# Editing a minibinder against co-chaperonin GroES

The target is the bacterial co-chaperonin GroES: MNLKPLGDRIVIEPLSKEEREGKTTSGIVIPDTAEKERPEEGKVVAVGPGKMSEDGRIIPMSLKIGARVLFTKYGPHEVKVEGKEYLIAREEDVLAVIE

The starting minibinder is: GVEREARRILRETLAIPRDMRRIVEGIAEELGLSPAQTEALRRRAHRHERRVIREYVAALKASPERAFREAGEEIERRVLLQ

Structure prediction before any mutation:
Amino acid sequence: MNLKPLGDRIVIEPLSKEEREGKTTSGIVIPDTAEKERPEEGKVVAVGPGKMSEDGRIIPMSLKIGARVLFTKYGPHEVKVEGKEYLIAREEDVLAVIE
Amino acid sequence: GVEREARRILRETLAIPRDMRRIVEGIAEELGLSPAQTEALRRRAHRHERRVIREYVAALKASPERAFREAGEEIERRVLLQ
């Protein structure tokens, strides 16, 4: 079943630890201490309809499904859907789009 | 106990601005951002950081535990009211 975020929420599929580690230039696994100050990366797999303004208009979402995004551990919430882990976040929790 | 947990939350929350600055610097370096792009990223990260901290403060101040309320007020004073 699809998870459909409401308001200005998005669903992110996070990159696994293995995928992130496979992108290092040296191939050396870096201890978790170094990751405390690195951004998290994932792919947007669902986008909400947008936040409703006080006058009843929908404020459009900027992010699109398929976007690769950088974010932090602050803000997003973990959810499981059909045994797979996703993150629910606000659009504003995203710091940058790659591509 | 409650007082120890409140102090832990205080320490970790007070570190968020520094952690965010380091994350922004890392993104700017890895992606080769221009000075204008870096400044835009800094502003976005600052807005996100303040929202997160406001939410933590609100939850702490709503707690029935005095130690959590005091931690929330301290965070607000040191981070949000500057």

All structures and outcomes here are computed, so however plausible they seem, they are predictions rather than measurements.

## p.Ile23Met and p.Leu41Glu

What happens when the binder takes p.Ile23Met in helix 1 and p.Leu41Glu in helix 2? The modelled interface deteriorates sharply. Originally, Ile23 rests against target Glu37, Pro39 and Thr72, and Leu41 against target Leu95; the variant cannot be placed reliably. A charge beside a hydrophobic residue is a plausible cause, but either edit could be responsible.

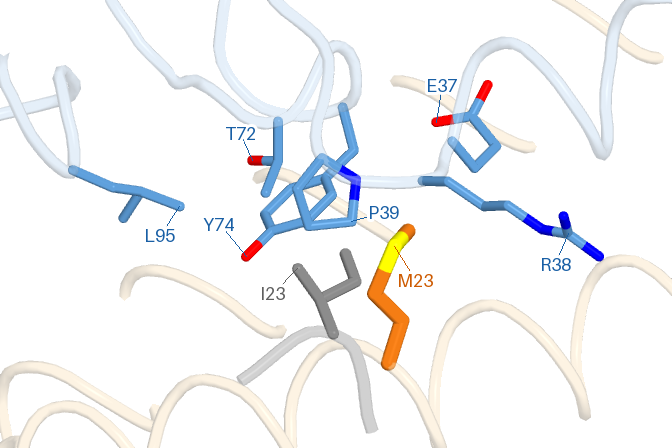
The p.Ile23Met edit, old side chain gray and new orange, with target residues including Glu37, Pro39 and Thr72 in blue. In every panel, a dashed line is a polar contact in that particular model; the text counts only contacts that most of the models share.

## p.Ile16Arg

How does helix 1 respond to p.Ile16Arg? The variant is a far poorer predicted binder. Binder Ile16 lies against target Tyr74, whereas arginine leaves no dependable docking arrangement. The ring probably favors a compact, nonpolar neighbor here.

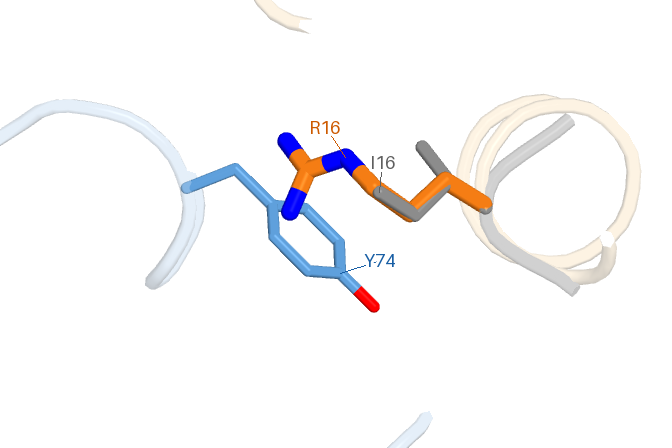
The p.Ile16Arg edit, overlaid on the earlier pose, beside target Tyr74.

## p.Met20Asn

What does p.Met20Asn do one turn further along? It is predicted to be deleterious. Methionine reaches target Thr72, Tyr74 and Leu95, while asparagine only grazes the first two and seems too short and polar for the space. Binder Arg22 also loses its salt bridge to target Glu37.

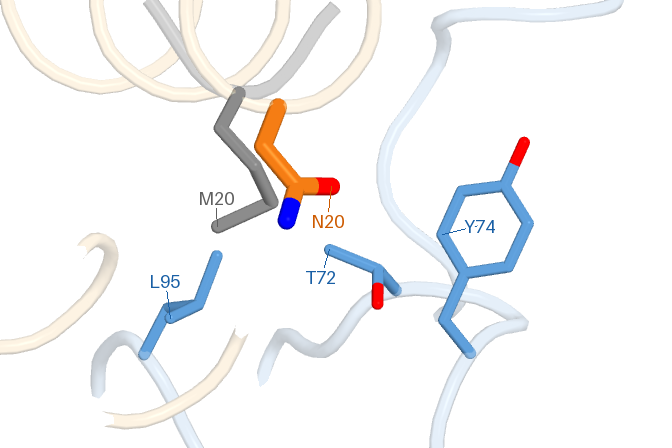
The p.Met20Asn edit with target Thr72, Tyr74 and Leu95.

## p.Leu31Ile and p.Glu55Gln

How do p.Leu31Ile in helix 1 and p.Glu55Gln in helix 2 fare together? The variant scores below the running best. Either residue at position 31 just brushes target Leu70, but Gln55 gives up glutamate's faint contact with target Arg90. Meanwhile, target Glu37 gains contact with binder Asp19 and loses its bridge to binder Arg22. Removing a negative charge near the target's arginine may matter, though the pairing leaves this unresolved.

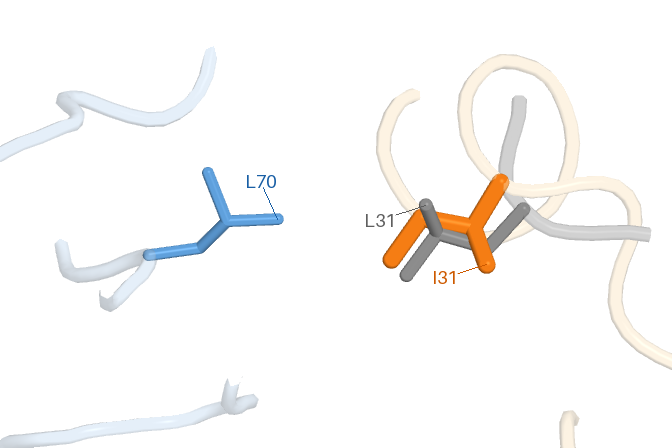
The p.Leu31Ile edit beside target Leu70.

## p.Val52Asn

What follows from p.Val52Asn in helix 2? The edit is predicted to be strongly deleterious. Valine sits against target Tyr74, and with asparagine no convincing complex emerges. A likely reason is that the amide must shed water without finding a hydrogen-bond partner in return.

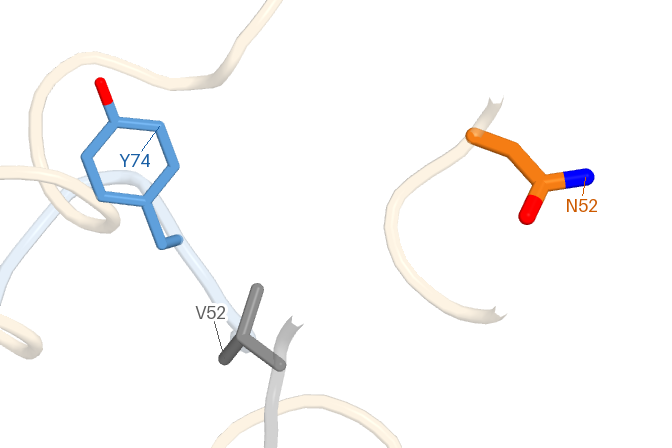
The p.Val52Asn edit, overlaid on the earlier pose, beside target Tyr74.

## p.Tyr56Arg

Where does p.Tyr56Arg, also in helix 2, leave the design? The modelled interface improves, and this variant replaces the start as the running best. Both side chains merely skim target Tyr74. Binder Asp19 settles against target Glu37 as binder Arg22 loses its salt bridge there, but these contacts do not explain the gain.

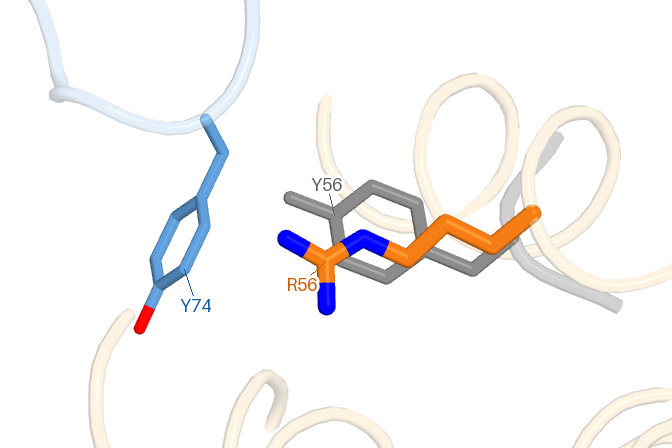
The p.Tyr56Arg edit near target Tyr74.

## p.Ile16Val and p.Arg56His

What comes of combining p.Ile16Val with p.Arg56His? The result is a poorer predicted binder. Val16 still meets target Tyr74, His56 lacks even arginine's light touch on that ring, and binder Arg22 regains its bridge to target Glu37. Valine may cover the ring less fully, or histidine may undo the previous gain.

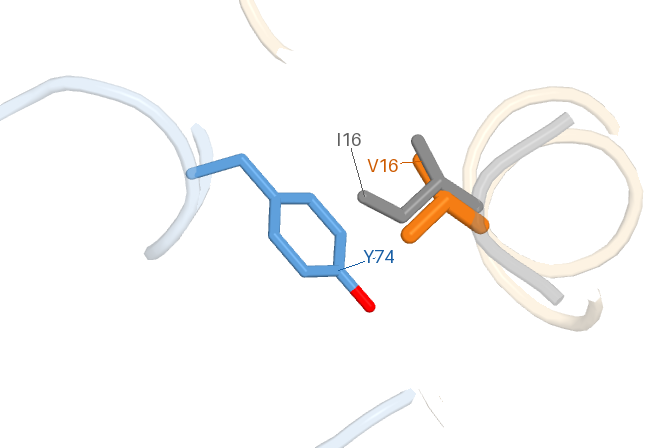
The p.Ile16Val edit next to target Tyr74.

## p.Asp19Ala and p.Leu41Val

And if both helices receive a smaller side chain, through p.Asp19Ala and p.Leu41Val? The variant scores above the running best, and both edits are kept. Ala19 gives up aspartate's hydrogen bond to target Tyr74 but stays against that ring and target Glu37. It also removes a negative charge from beside that glutamate, plausibly relieving repulsion, although neither edit is tested alone.

Val41 hardly reaches target Leu95, and binder Met20 loses its packing there. Elsewhere, binder Glu12 forms a salt bridge with target Lys36, binder Leu31 closes on target Leu70, and binder Glu30 approaches the like-charged target Glu41.

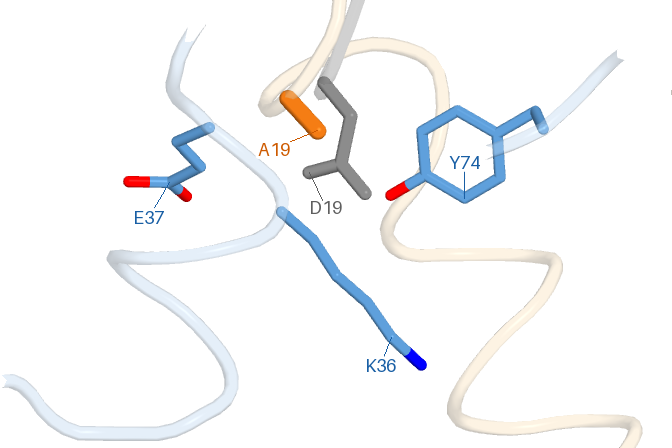
The p.Asp19Ala edit with target Lys36, Glu37 and Tyr74.

## p.Glu12Asp and p.Met20Arg

What is the effect of p.Glu12Asp with p.Met20Arg in helix 1? The modelled interface deteriorates greatly. Beforehand, Glu12 pairs with target Lys36, and Met20 lies across target Thr72 and Tyr74; afterward, the binder's placement is uncertain. Burying a charge at position 20 may be costly, consistent with the asparagine result, but aspartate's shorter reach could contribute.

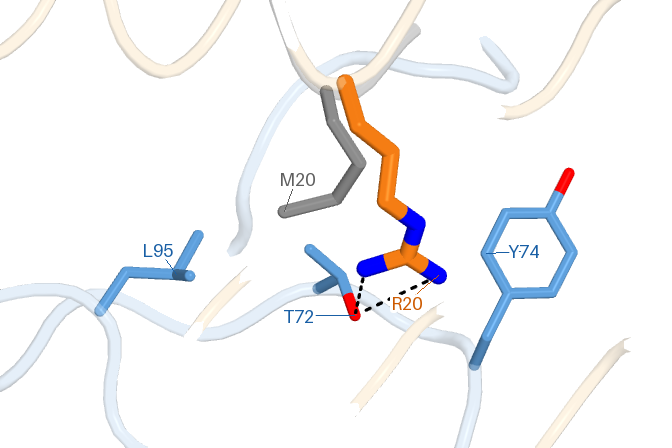
The p.Met20Arg edit with target Thr72, Tyr74 and Leu95.

## p.Glu30Arg and p.His48Thr

How does the design take p.Glu30Arg in helix 1 alongside p.His48Thr in helix 2? It becomes a better predicted binder and the new running best. Arg30 turns a like-charge encounter with target Glu41 into a salt bridge, though it sits near the positive target Arg68. Thr48 retains histidine's hydrogen bond to target Asp93 but not the one to target Thr72.

Binder Arg44 trades contact with target Leu95 for a hydrogen bond to the backbone of target Glu92, and binder Leu31 loses contact with target Ile98. The charge reversal is an appealing explanation, but its share cannot be separated.

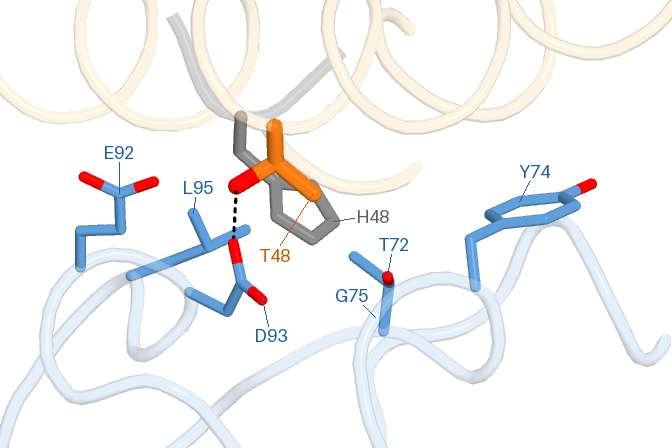
The p.His48Thr edit with target residues including Thr72, Tyr74 and Asp93.

## p.Arg51Val

What does p.Arg51Val bring to helix 2? This variant scores far below the running best. Arginine bridges target Glu92 and Asp93 while lying against the like-charged target Arg90; valine makes no lasting contact. Binder Arg18 also loses a salt bridge to target Glu37, and binder Ile23 and Thr48 lose some packing. The target's acidic pair appears to need a long, positive partner.

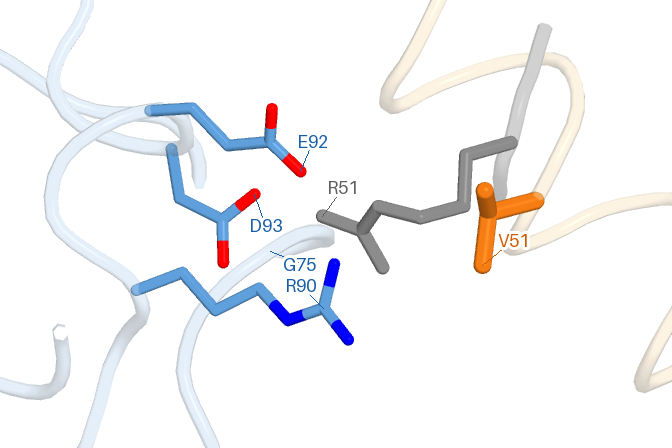
The p.Arg51Val edit with target Gly75, Arg90, Glu92 and Asp93.

## p.Ile23Tyr

What about an aromatic ring in helix 1, through p.Ile23Tyr? The edit is predicted to be neutral and is not kept. Tyrosine preserves isoleucine's contacts with target Glu37, Arg38, Pro39 and Thr72, and adds target Lys73 and Tyr74. Binder Arg18 switches its bridge from target Glu37 to Glu35, while binder Arg22 reaches target Ala34 and Glu35. There seems to be room for bulk, but extra contacts need not bring an advantage.

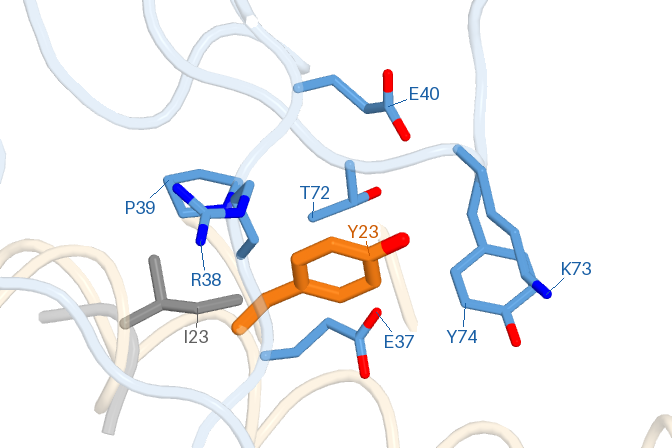
The p.Ile23Tyr edit with target Glu37 through Glu40 and Thr72 through Tyr74.

## p.Val41Phe

How does a ring fare in helix 2, with p.Val41Phe? The variant is a much poorer predicted binder. Where valine only brushes target Leu95, phenylalanine presses against it and target Ala96. However, binder Leu31 leaves target Leu70, binder Arg18 loses its bridge to target Glu37, and binder Arg30 draws away from target Arg68. The bulky ring may shift how the helices sit.

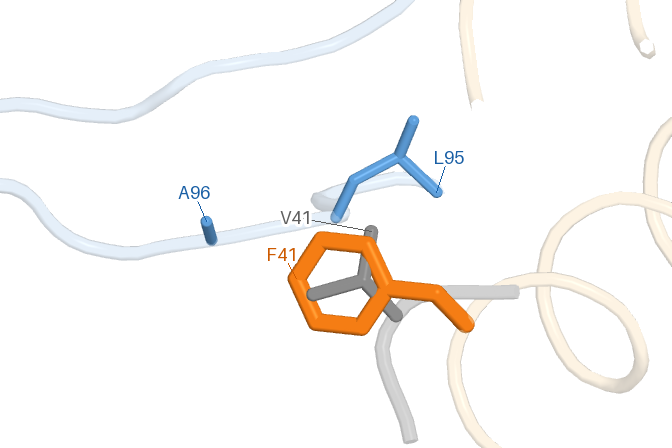
The p.Val41Phe edit beside target Leu95 and Ala96.

## p.Arg44His

What changes with p.Arg44His in helix 2? The modelled interface deteriorates. Arginine hydrogen-bonds to the target backbone at Glu91, Glu92 and Val94. Histidine keeps the latter two and touches target Leu95, but misses Glu91, probably because it is shorter and has fewer donor groups.

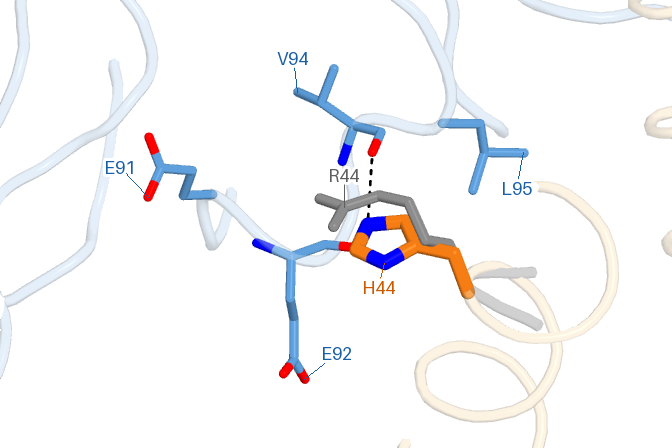
The p.Arg44His edit with target Glu91, Glu92, Val94 and Leu95.

## p.Arg51His

How does the same exchange play out as p.Arg51His? It is predicted to be deleterious, though less so than valine. Histidine stays against target Arg90 but forfeits the salt bridges to target Glu92 and Asp93, and binder Arg18, Arg44 and Thr48 lose contacts too. Being shorter and mostly uncharged, it presumably replaces only arginine's packing role.

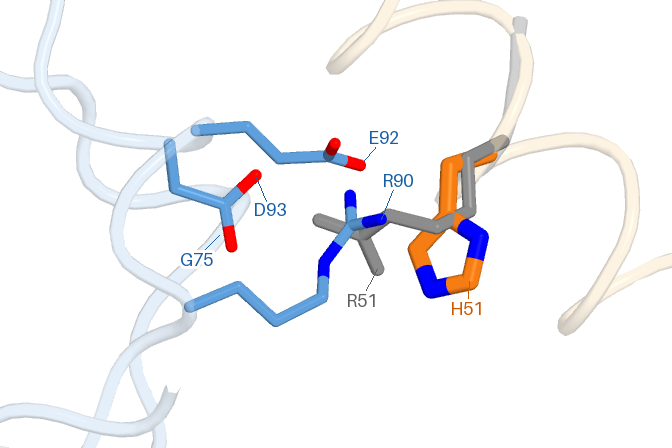
The p.Arg51His edit with target Gly75, Arg90, Glu92 and Asp93.

## p.Arg22Met

What results from p.Arg22Met in helix 1? The variant scores about level with the running best, so arginine stays. Both side chains lean on target Glu37 without a salt bridge, suggesting that charge matters little here in this design.

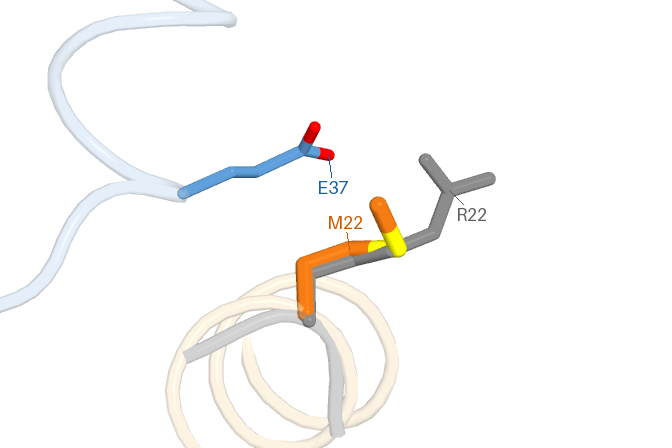
The p.Arg22Met edit beside target Glu37.

## What the predictions favor

The best design overall carries p.Asp19Ala, p.Glu30Arg, p.Leu41Val, p.His48Thr and p.Tyr56Arg. It is a far better predicted binder than the start, with a confidently modelled interface.

Its sequence is: GVEREARRILRETLAIPRAMRRIVEGIAERLGLSPAQTEAVRRRAHRTERRVIRERVAALKASPERAFREAGEEIERRVLLQ

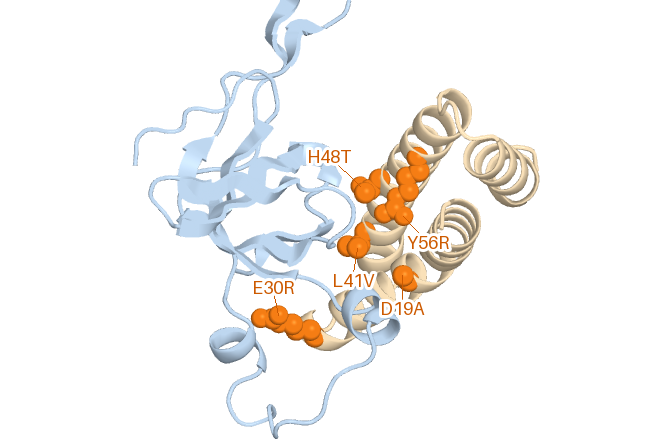
The final complex, with the target pale blue, the binder pale orange and side chains that differ from the start as orange spheres.

Against GroES, the predictions favor nonpolar side chains around target Tyr74, supplied by binder Ile16, Met20 and Val52. Binder Ile23, Ile27 and Leu31 extend the packing over target Pro39, Leu70 and Leu95, with tyrosine also tolerated at position 23.

Around this core, they favor arginine at binder position 51 for target Glu92 and Asp93, and at position 44 for the neighboring target backbone. Paired edits suggest, less firmly, a small neutral residue at binder position 19, a positive one at 30 and a compact hydrogen-bonding one at 48.

They disfavor polar or charged replacements at binder positions 16, 20 and 52, shorter substitutes for Arg44 or Arg51, and a bulky ring, or possibly a negative charge, at position 41.